Researcher: The target is an archaeal leucine-responsive regulatory protein, and the binder is a nanobody, with each chain numbered sequentially.

Target: MDEIDDAILRELQKDGRMSMAELGSMLGIAPSTVFKRIEKLKNAGILERFTIVINQKCFEHTLVAFLNVRVHPDGKPEVEEFMRSLPSILELYEVLEPGDFFVKVRVQNISELKRSVLVPLSGLPGVRDIQTIISVRKVKEQT

Starting nanobody: QVQLQESGGGLVQAGGSLRLSCAASGNLEDLDLIGWYRQAPGKEREFVAAILRSGTTFYADSVKGRFTISRDNAKNTVYLQMNSLKPEDTAVYYCASIGYGYWGQGTQVTVSS

Predicted complex (target, then binder):
Amino acid sequence: MDEIDDAILRELQKDGRMSMAELGSMLGIAPSTVFKRIEKLKNAGILERFTIVINQKCFEHTLVAFLNVRVHPDGKPEVEEFMRSLPSILELYEVLEPGDFFVKVRVQNISELKRSVLVPLSGLPGVRDIQTIISVRKVKEQT
Amino acid sequence: QVQLQESGGGLVQAGGSLRLSCAASGNLEDLDLIGWYRQAPGKEREFVAAILRSGTTFYADSVKGRFTISRDNAKNTVYLQMNSLKPEDTAVYYCASIGYGYWGQGTQVTVSS
Repeated sequence: MDEIDDAILRELQKDGRMSMAELGSMLGIAPSTVFKRIEKLKNAGILERFTIVINQKCFEHTLVAFLNVRVHPDGKPEVEEFMRSLPSILELYEVLEPGDFFVKVRVQNISELKRSVLVPLSGLPGVRDIQTIISVRKVKEQT
Repeated sequence: QVQLQESGGGLVQAGGSLRLSCAASGNLEDLDLIGWYRQAPGKEREFVAAILRSGTTFYADSVKGRFTISRDNAKNTVYLQMNSLKPEDTAVYYCASIGYGYWGQGTQVTVSS
């Protein structure tokens, strides 16, 4: 990845709607070169996807929680596979201490958190303990 | 949208068997992990079993070895075969698209001694 690739990625992080022509004009290169560079970045797995960032204040009903999930070693692959399939889990990390998994969840309320994540997860034989931290306010999130 | 319709509940004697069906329709992405929960009178709803589209299964300890979950992806139908039923299995059984918040209406299972 060179300086041109880095500049393309940085500009697209600011405005994902920038055209090949706009990027090319800004960077002093042909639009076809921008296209080829972007395709290279996609093929290398560096540029994964385009998405939007939504101001969460528009959604009065969202709740963010963090889970520390402790599992028996024999059950760890089963619990991991189960959690991978849960759409409300936004981030899933295998951690060394103090637990086995650290999880970020977004749901609409505590009732949904319980029904769609906590109850199903606690019912799995591999799960020893779930510690839940409810976020009261998102102060900063940087992507 | 996902719609889930349970069937197959009823009255059965202890030691007996029953097979529940959950017919699902809607967005296929929302039908990846489908499972069964149950709720006895005065108790909280609890996890019973779940199955991924891939066929991977998950069971609560209380039903492991007695219940078998399966699915027919062509029919979008999930089955729960319940063997060696006990009075403590008495509950309303709900089908769910787990993680998406879609629930069926429930089907009553009553196990008499």

How does the starting design sit?

Modeller: It lies against a mostly helical patch. The nanobody's Leu33, Tyr37, Phe47, Phe58 and Ile98 cover a hydrophobic surface formed by the target's Phe82, Val119, Pro120 and Leu124. Its Thr56 hydrogen-bonds to target Glu81, while Tyr100 meets target Pro87 and Trp103 meets target Arg115. All structures and binding changes here are computed predictions, with nothing measured.

Researcher: What happens with the nanobody mutations L52Y in CDR2 and I98M in CDR3?

Modeller: Predicted affinity falls sharply. Leu52 originally grazes the target's Glu81 and Ser85, and Ile98 rests on its Pro120. The variant has no reliable placement, so I can't describe new contacts or separate the mutations.

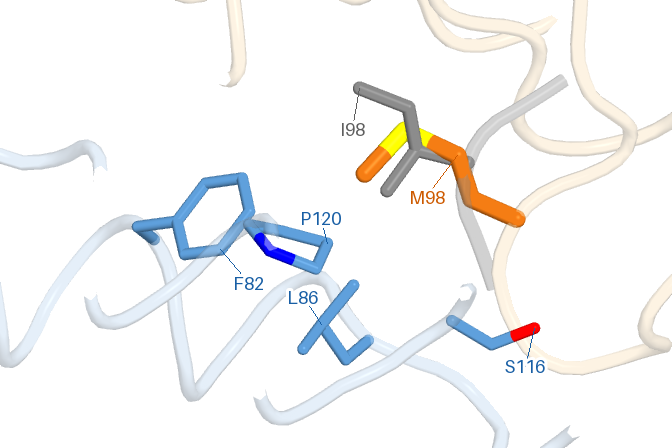
I98M near target Phe82, Leu86, Ser116 and Pro120, with the old side chain gray, the new one orange and target residues blue. Dashes in these pictures mark polar contacts in a single prediction; only those that persist from model to model count as bonds in the text.

Researcher: And L52K with G99A in CDR3?

Modeller: That scores level with the start, which remains the working design. Lys52 forms a salt bridge with target Glu81 and a hydrogen bond to Ser85, and alanine's methyl group reaches target Pro87, which glycine only brushed. The nanobody's Phe47 shifts from Phe82 toward Val119. The added contacts bring no net predicted gain.

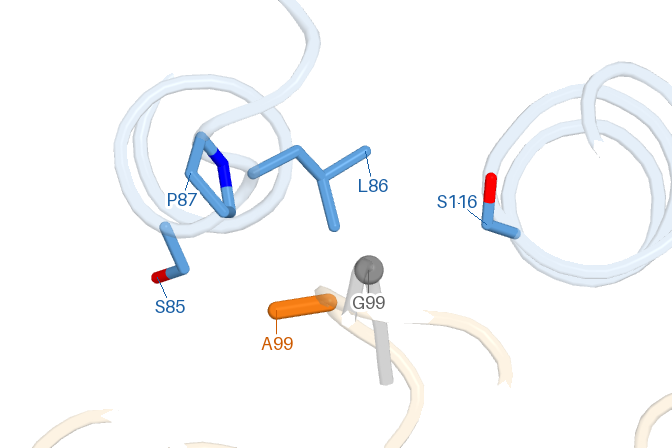
G99A with target Ser85, Leu86, Pro87 and Ser116.

Researcher: What about G99A with G101E, also in CDR3?

Modeller: The modelled interaction gets stronger, and both mutations enter the working design. Ala99 again meets target Pro87. Gly101 had no steady contact, whereas glutamate lies against the target's Glu112, Arg115 and Ser116, forming a salt bridge with the arginine. That charge pairing plausibly helps, though it isn't isolated. The nanobody's Tyr37 and Asp61 also gain hydrogen bonds to the target backbone.

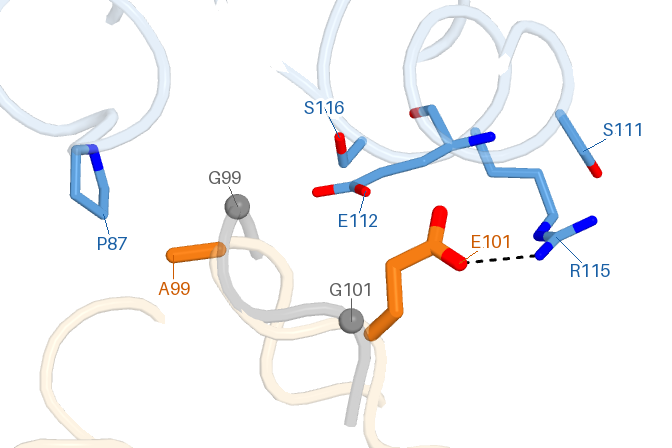
G101E and G99A with target Pro87, Ser111, Glu112, Arg115 and Ser116.

Researcher: How does L52H with I98L compare?

Modeller: It scores far below the working design. There, Leu52 sits against target Ser85 and Ile98 against target Ser116. With histidine and leucine, the complex can't be placed confidently, and either mutation could be responsible.

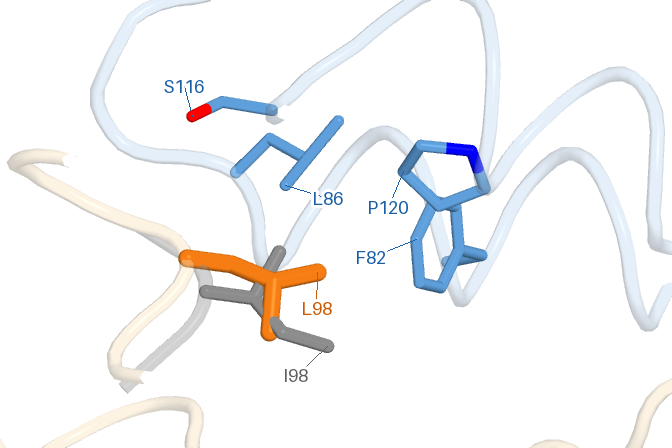
I98L with target Phe82, Leu86, Ser116 and Pro120.

Researcher: What do T56K in CDR2 and E101Y do?

Modeller: The predicted effect is strongly negative. Lys56 replaces threonine's hydrogen bond to target Glu81 with a salt bridge. Tyr101 still touches the target's Glu112 and Arg115, but loses Ser116 and, being uncharged, the salt bridge. Losing the acid is a plausible cause, although lysine may contribute.

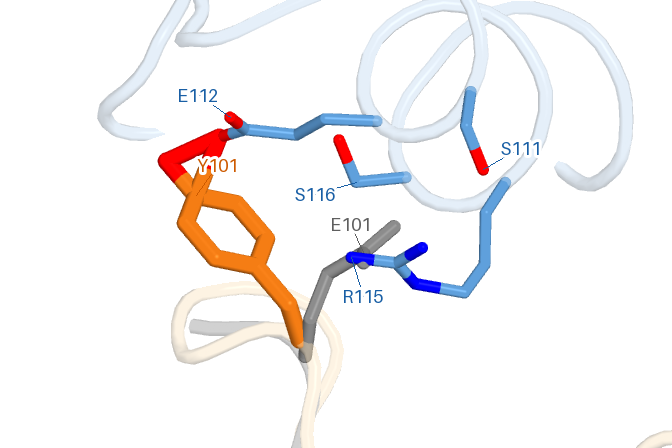
E101Y with target Ser111, Glu112, Arg115 and Ser116.

Researcher: And T56I with its neighbour T57S?

Modeller: Predicted affinity falls. Ile56 stays against target Glu81 but has no hydroxyl to hydrogen-bond with it. Position 57 only skims target Glu78 either way. I suspect that Glu81 prefers a polar partner.

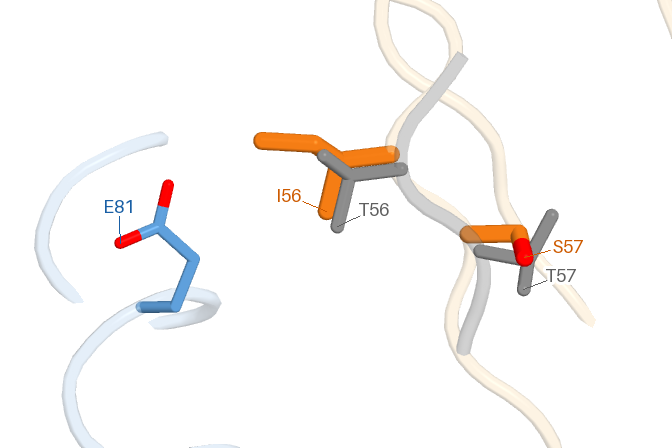
T56I and T57S with target Glu81.

Researcher: What about Y59F in CDR2 with I98Y?

Modeller: The modelled interaction gets weaker. Position 59 stays peripheral, while Tyr98 contacts the target's Leu86 and Pro120 in place of Ser116. The nanobody's Ala99 and Tyr100 both leave Pro87, and Asp61 loses its backbone hydrogen bond to Gly123. The bulky ring may be displacing CDR3.

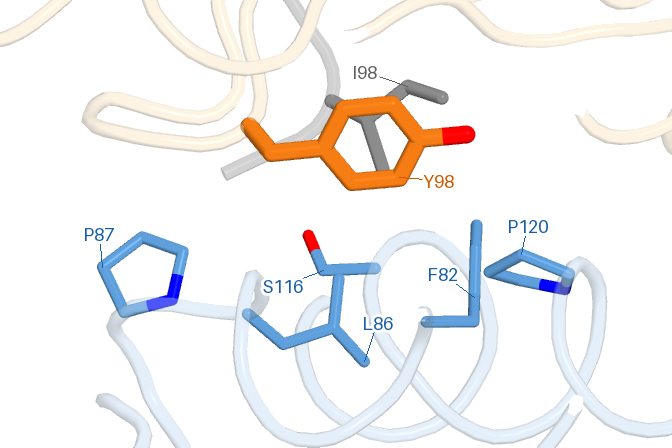
I98Y with target Phe82, Leu86, Pro87, Ser116 and Pro120.

Researcher: How does L52Y fare with F58H, both in CDR2?

Modeller: Predicted affinity falls steeply, and no dependable binding arrangement emerges. In the working design, Leu52 touches target Ser85 and Phe58 spans the target's Glu78, Glu81, Phe82 and Leu124. A smaller, more polar histidine might cover that surface poorly, or tyrosine might crowd position 52.

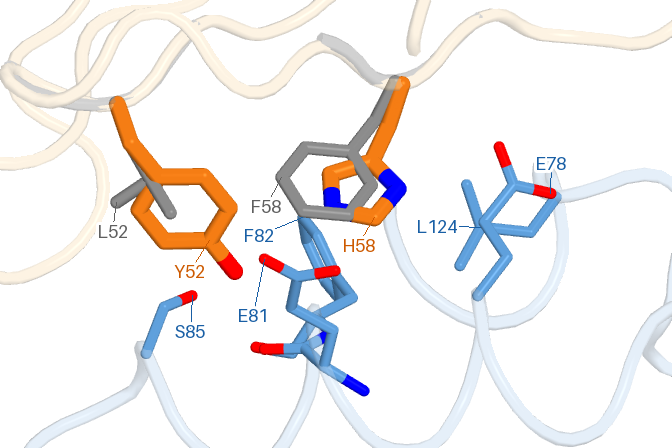
F58H and L52Y, overlaid on the earlier design's pose, with target Glu78, Glu81, Phe82, Ser85 and Leu124.

Researcher: What does E101D do alone?

Modeller: Predicted affinity rises, so Asp101 joins the working design. The shorter acid keeps the salt bridge to target Arg115 and the contact with Glu112, but leaves Ser116, which now hydrogen-bonds to the backbone of nanobody Ile98. The loop may settle better this way, although Asp61 loses its bond to target Gly123.

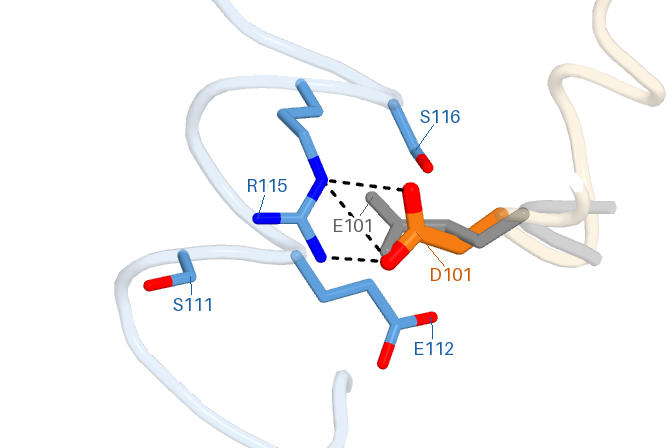
E101D with target Ser111, Glu112, Arg115 and Ser116.

Researcher: And I34M in CDR1 with the reversal A99G?

Modeller: The predicted effect is neutral, and the working design stays as it is. Neither residue at 34 steadily touches the target. Gly99 only brushes target Pro87, and nanobody Ile98 swaps Ser116 for Pro120. Alanine's contact appears dispensable, unless methionine masks a loss.

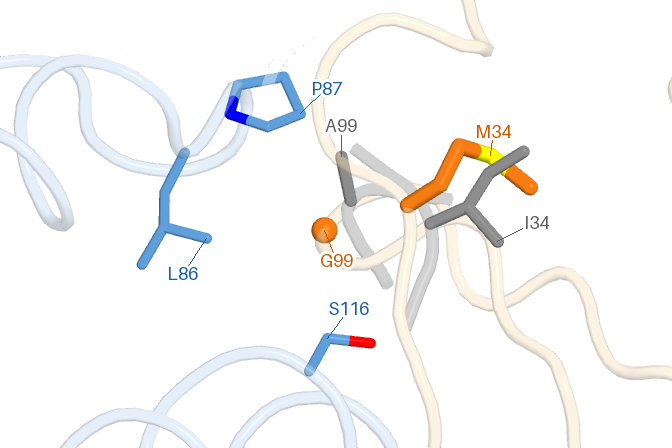
A99G, from the variant that also carries I34M, with target Leu86, Pro87 and Ser116.

Researcher: What about L52I by itself?

Modeller: It scores below the working design. Leucine sits against target Ser85, whereas isoleucine only grazes it and Glu81. They are the same size, so branching closer to the backbone probably fits less well here.

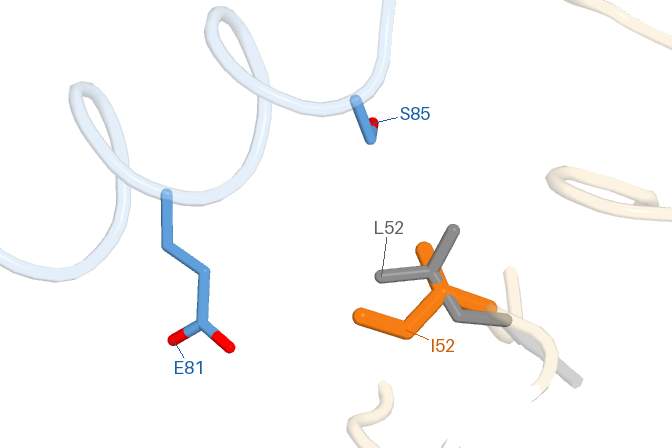
L52I with target Glu81 and Ser85.

Researcher: And L33S in CDR1?

Modeller: The modelled interaction gets much weaker, leaving the nanobody's position uncertain. Leu33 lies against target Phe82, and a small, polar serine is unlikely to cover that ring. As a lone mutation, it suggests this hydrophobic contact is an anchor.

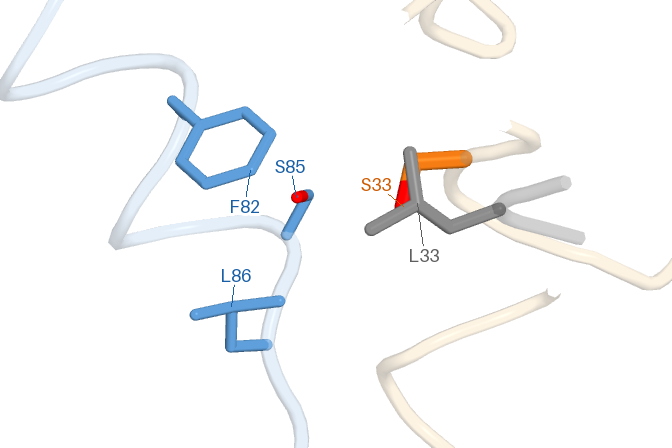
L33S with target Phe82, Ser85 and Leu86.

Researcher: What happens with T56R and Y59I?

Modeller: The predicted effect is positive, and the working design takes both. Arg56 trades threonine's hydrogen bond for a salt bridge with target Glu81. Ile59 remains peripheral, but nearby Asp61 regains its backbone bond to target Gly123, and Lys64 reaches target Pro125. Either mutation could matter. Lysine made the same bridge in a variant that scored poorly, so that bridge guarantees nothing.

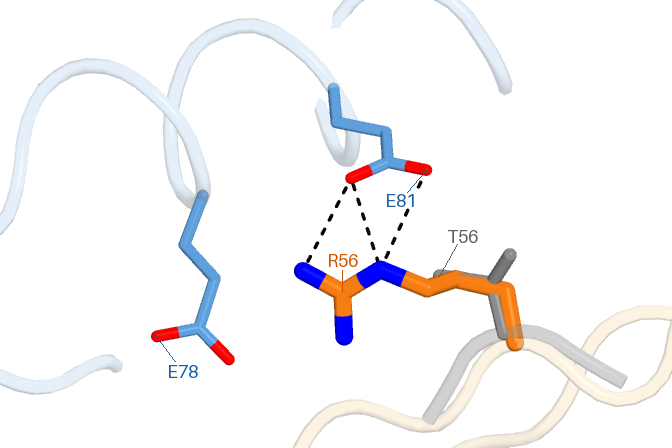
T56R with target Glu78 and Glu81.

Researcher: What does D101E do in this background?

Modeller: Predicted affinity is essentially unchanged, and Asp101 stays. Both acids pair with target Arg115 and touch Glu112, and glutamate adds a hydrogen bond to Ser116. Aspartate's earlier advantage seems to depend on context, which the contacts don't clearly explain.

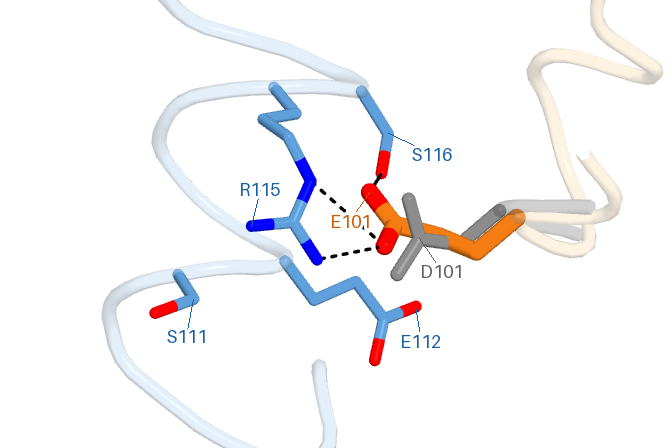
D101E with target Ser111, Glu112, Arg115 and Ser116.

Researcher: And F58Y?

Modeller: That variant scores far below the working design. The ring keeps the target's Glu78 and Phe82 but exchanges Glu81 for Leu124, and nanobody Tyr37 loses its packing against Arg115. The added hydroxyl may be hard to accommodate, though these shifts don't fully explain so large a drop.

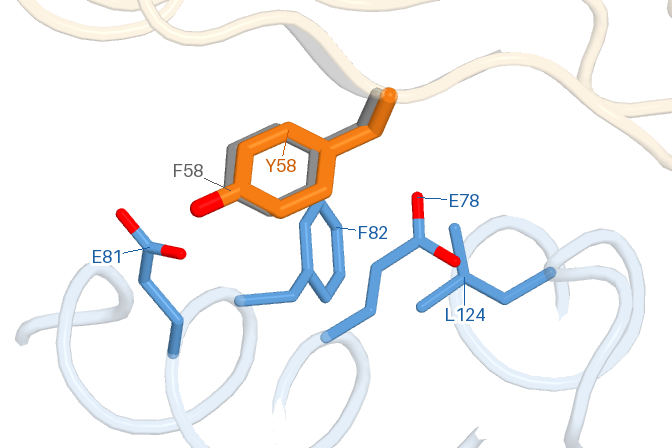
F58Y with target Glu78, Glu81, Phe82 and Leu124.

Researcher: Which design comes out best overall?

Modeller: The one carrying T56R, Y59I, G99A and G101D. It scores far above the start, with a confidently predicted interface.

Final nanobody: QVQLQESGGGLVQAGGSLRLSCAASGNLEDLDLIGWYRQAPGKEREFVAAILRSGRTFIADSVKGRFTISRDNAKNTVYLQMNSLKPEDTAVYYCASIAYDYWGQGTQVTVSS

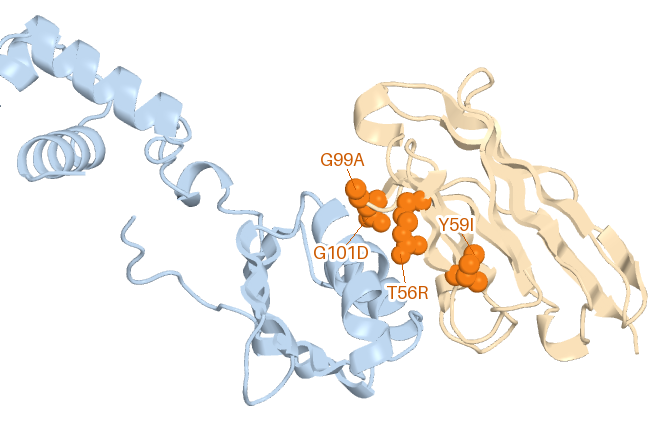
The final complex, with the target pale blue, the nanobody pale orange and side chains that differ from the start as orange spheres.

Researcher: So what does this target want from a binder?

Modeller: The predictions favor hydrophobic cover for target Phe82, from leucine at nanobody position 33 and phenylalanine at 58. Framework Tyr37 and Phe47, never varied, cover the target's Val119 and Pro120. Around that core, the best designs put an acid of either length at 101 to pair with target Arg115, and arginine or threonine at 56 to engage target Glu81. They keep Leu52 against target Ser85 and Ile98 against target Ser116, while 99 tolerates alanine or glycine.

The predictions argue against serine at 33, tyrosine at 58 and isoleucine at 52. Rings at 52, replacements for Ile98, isoleucine at 56 and tyrosine at 101 also look unfavorable, though that evidence comes only from paired mutations.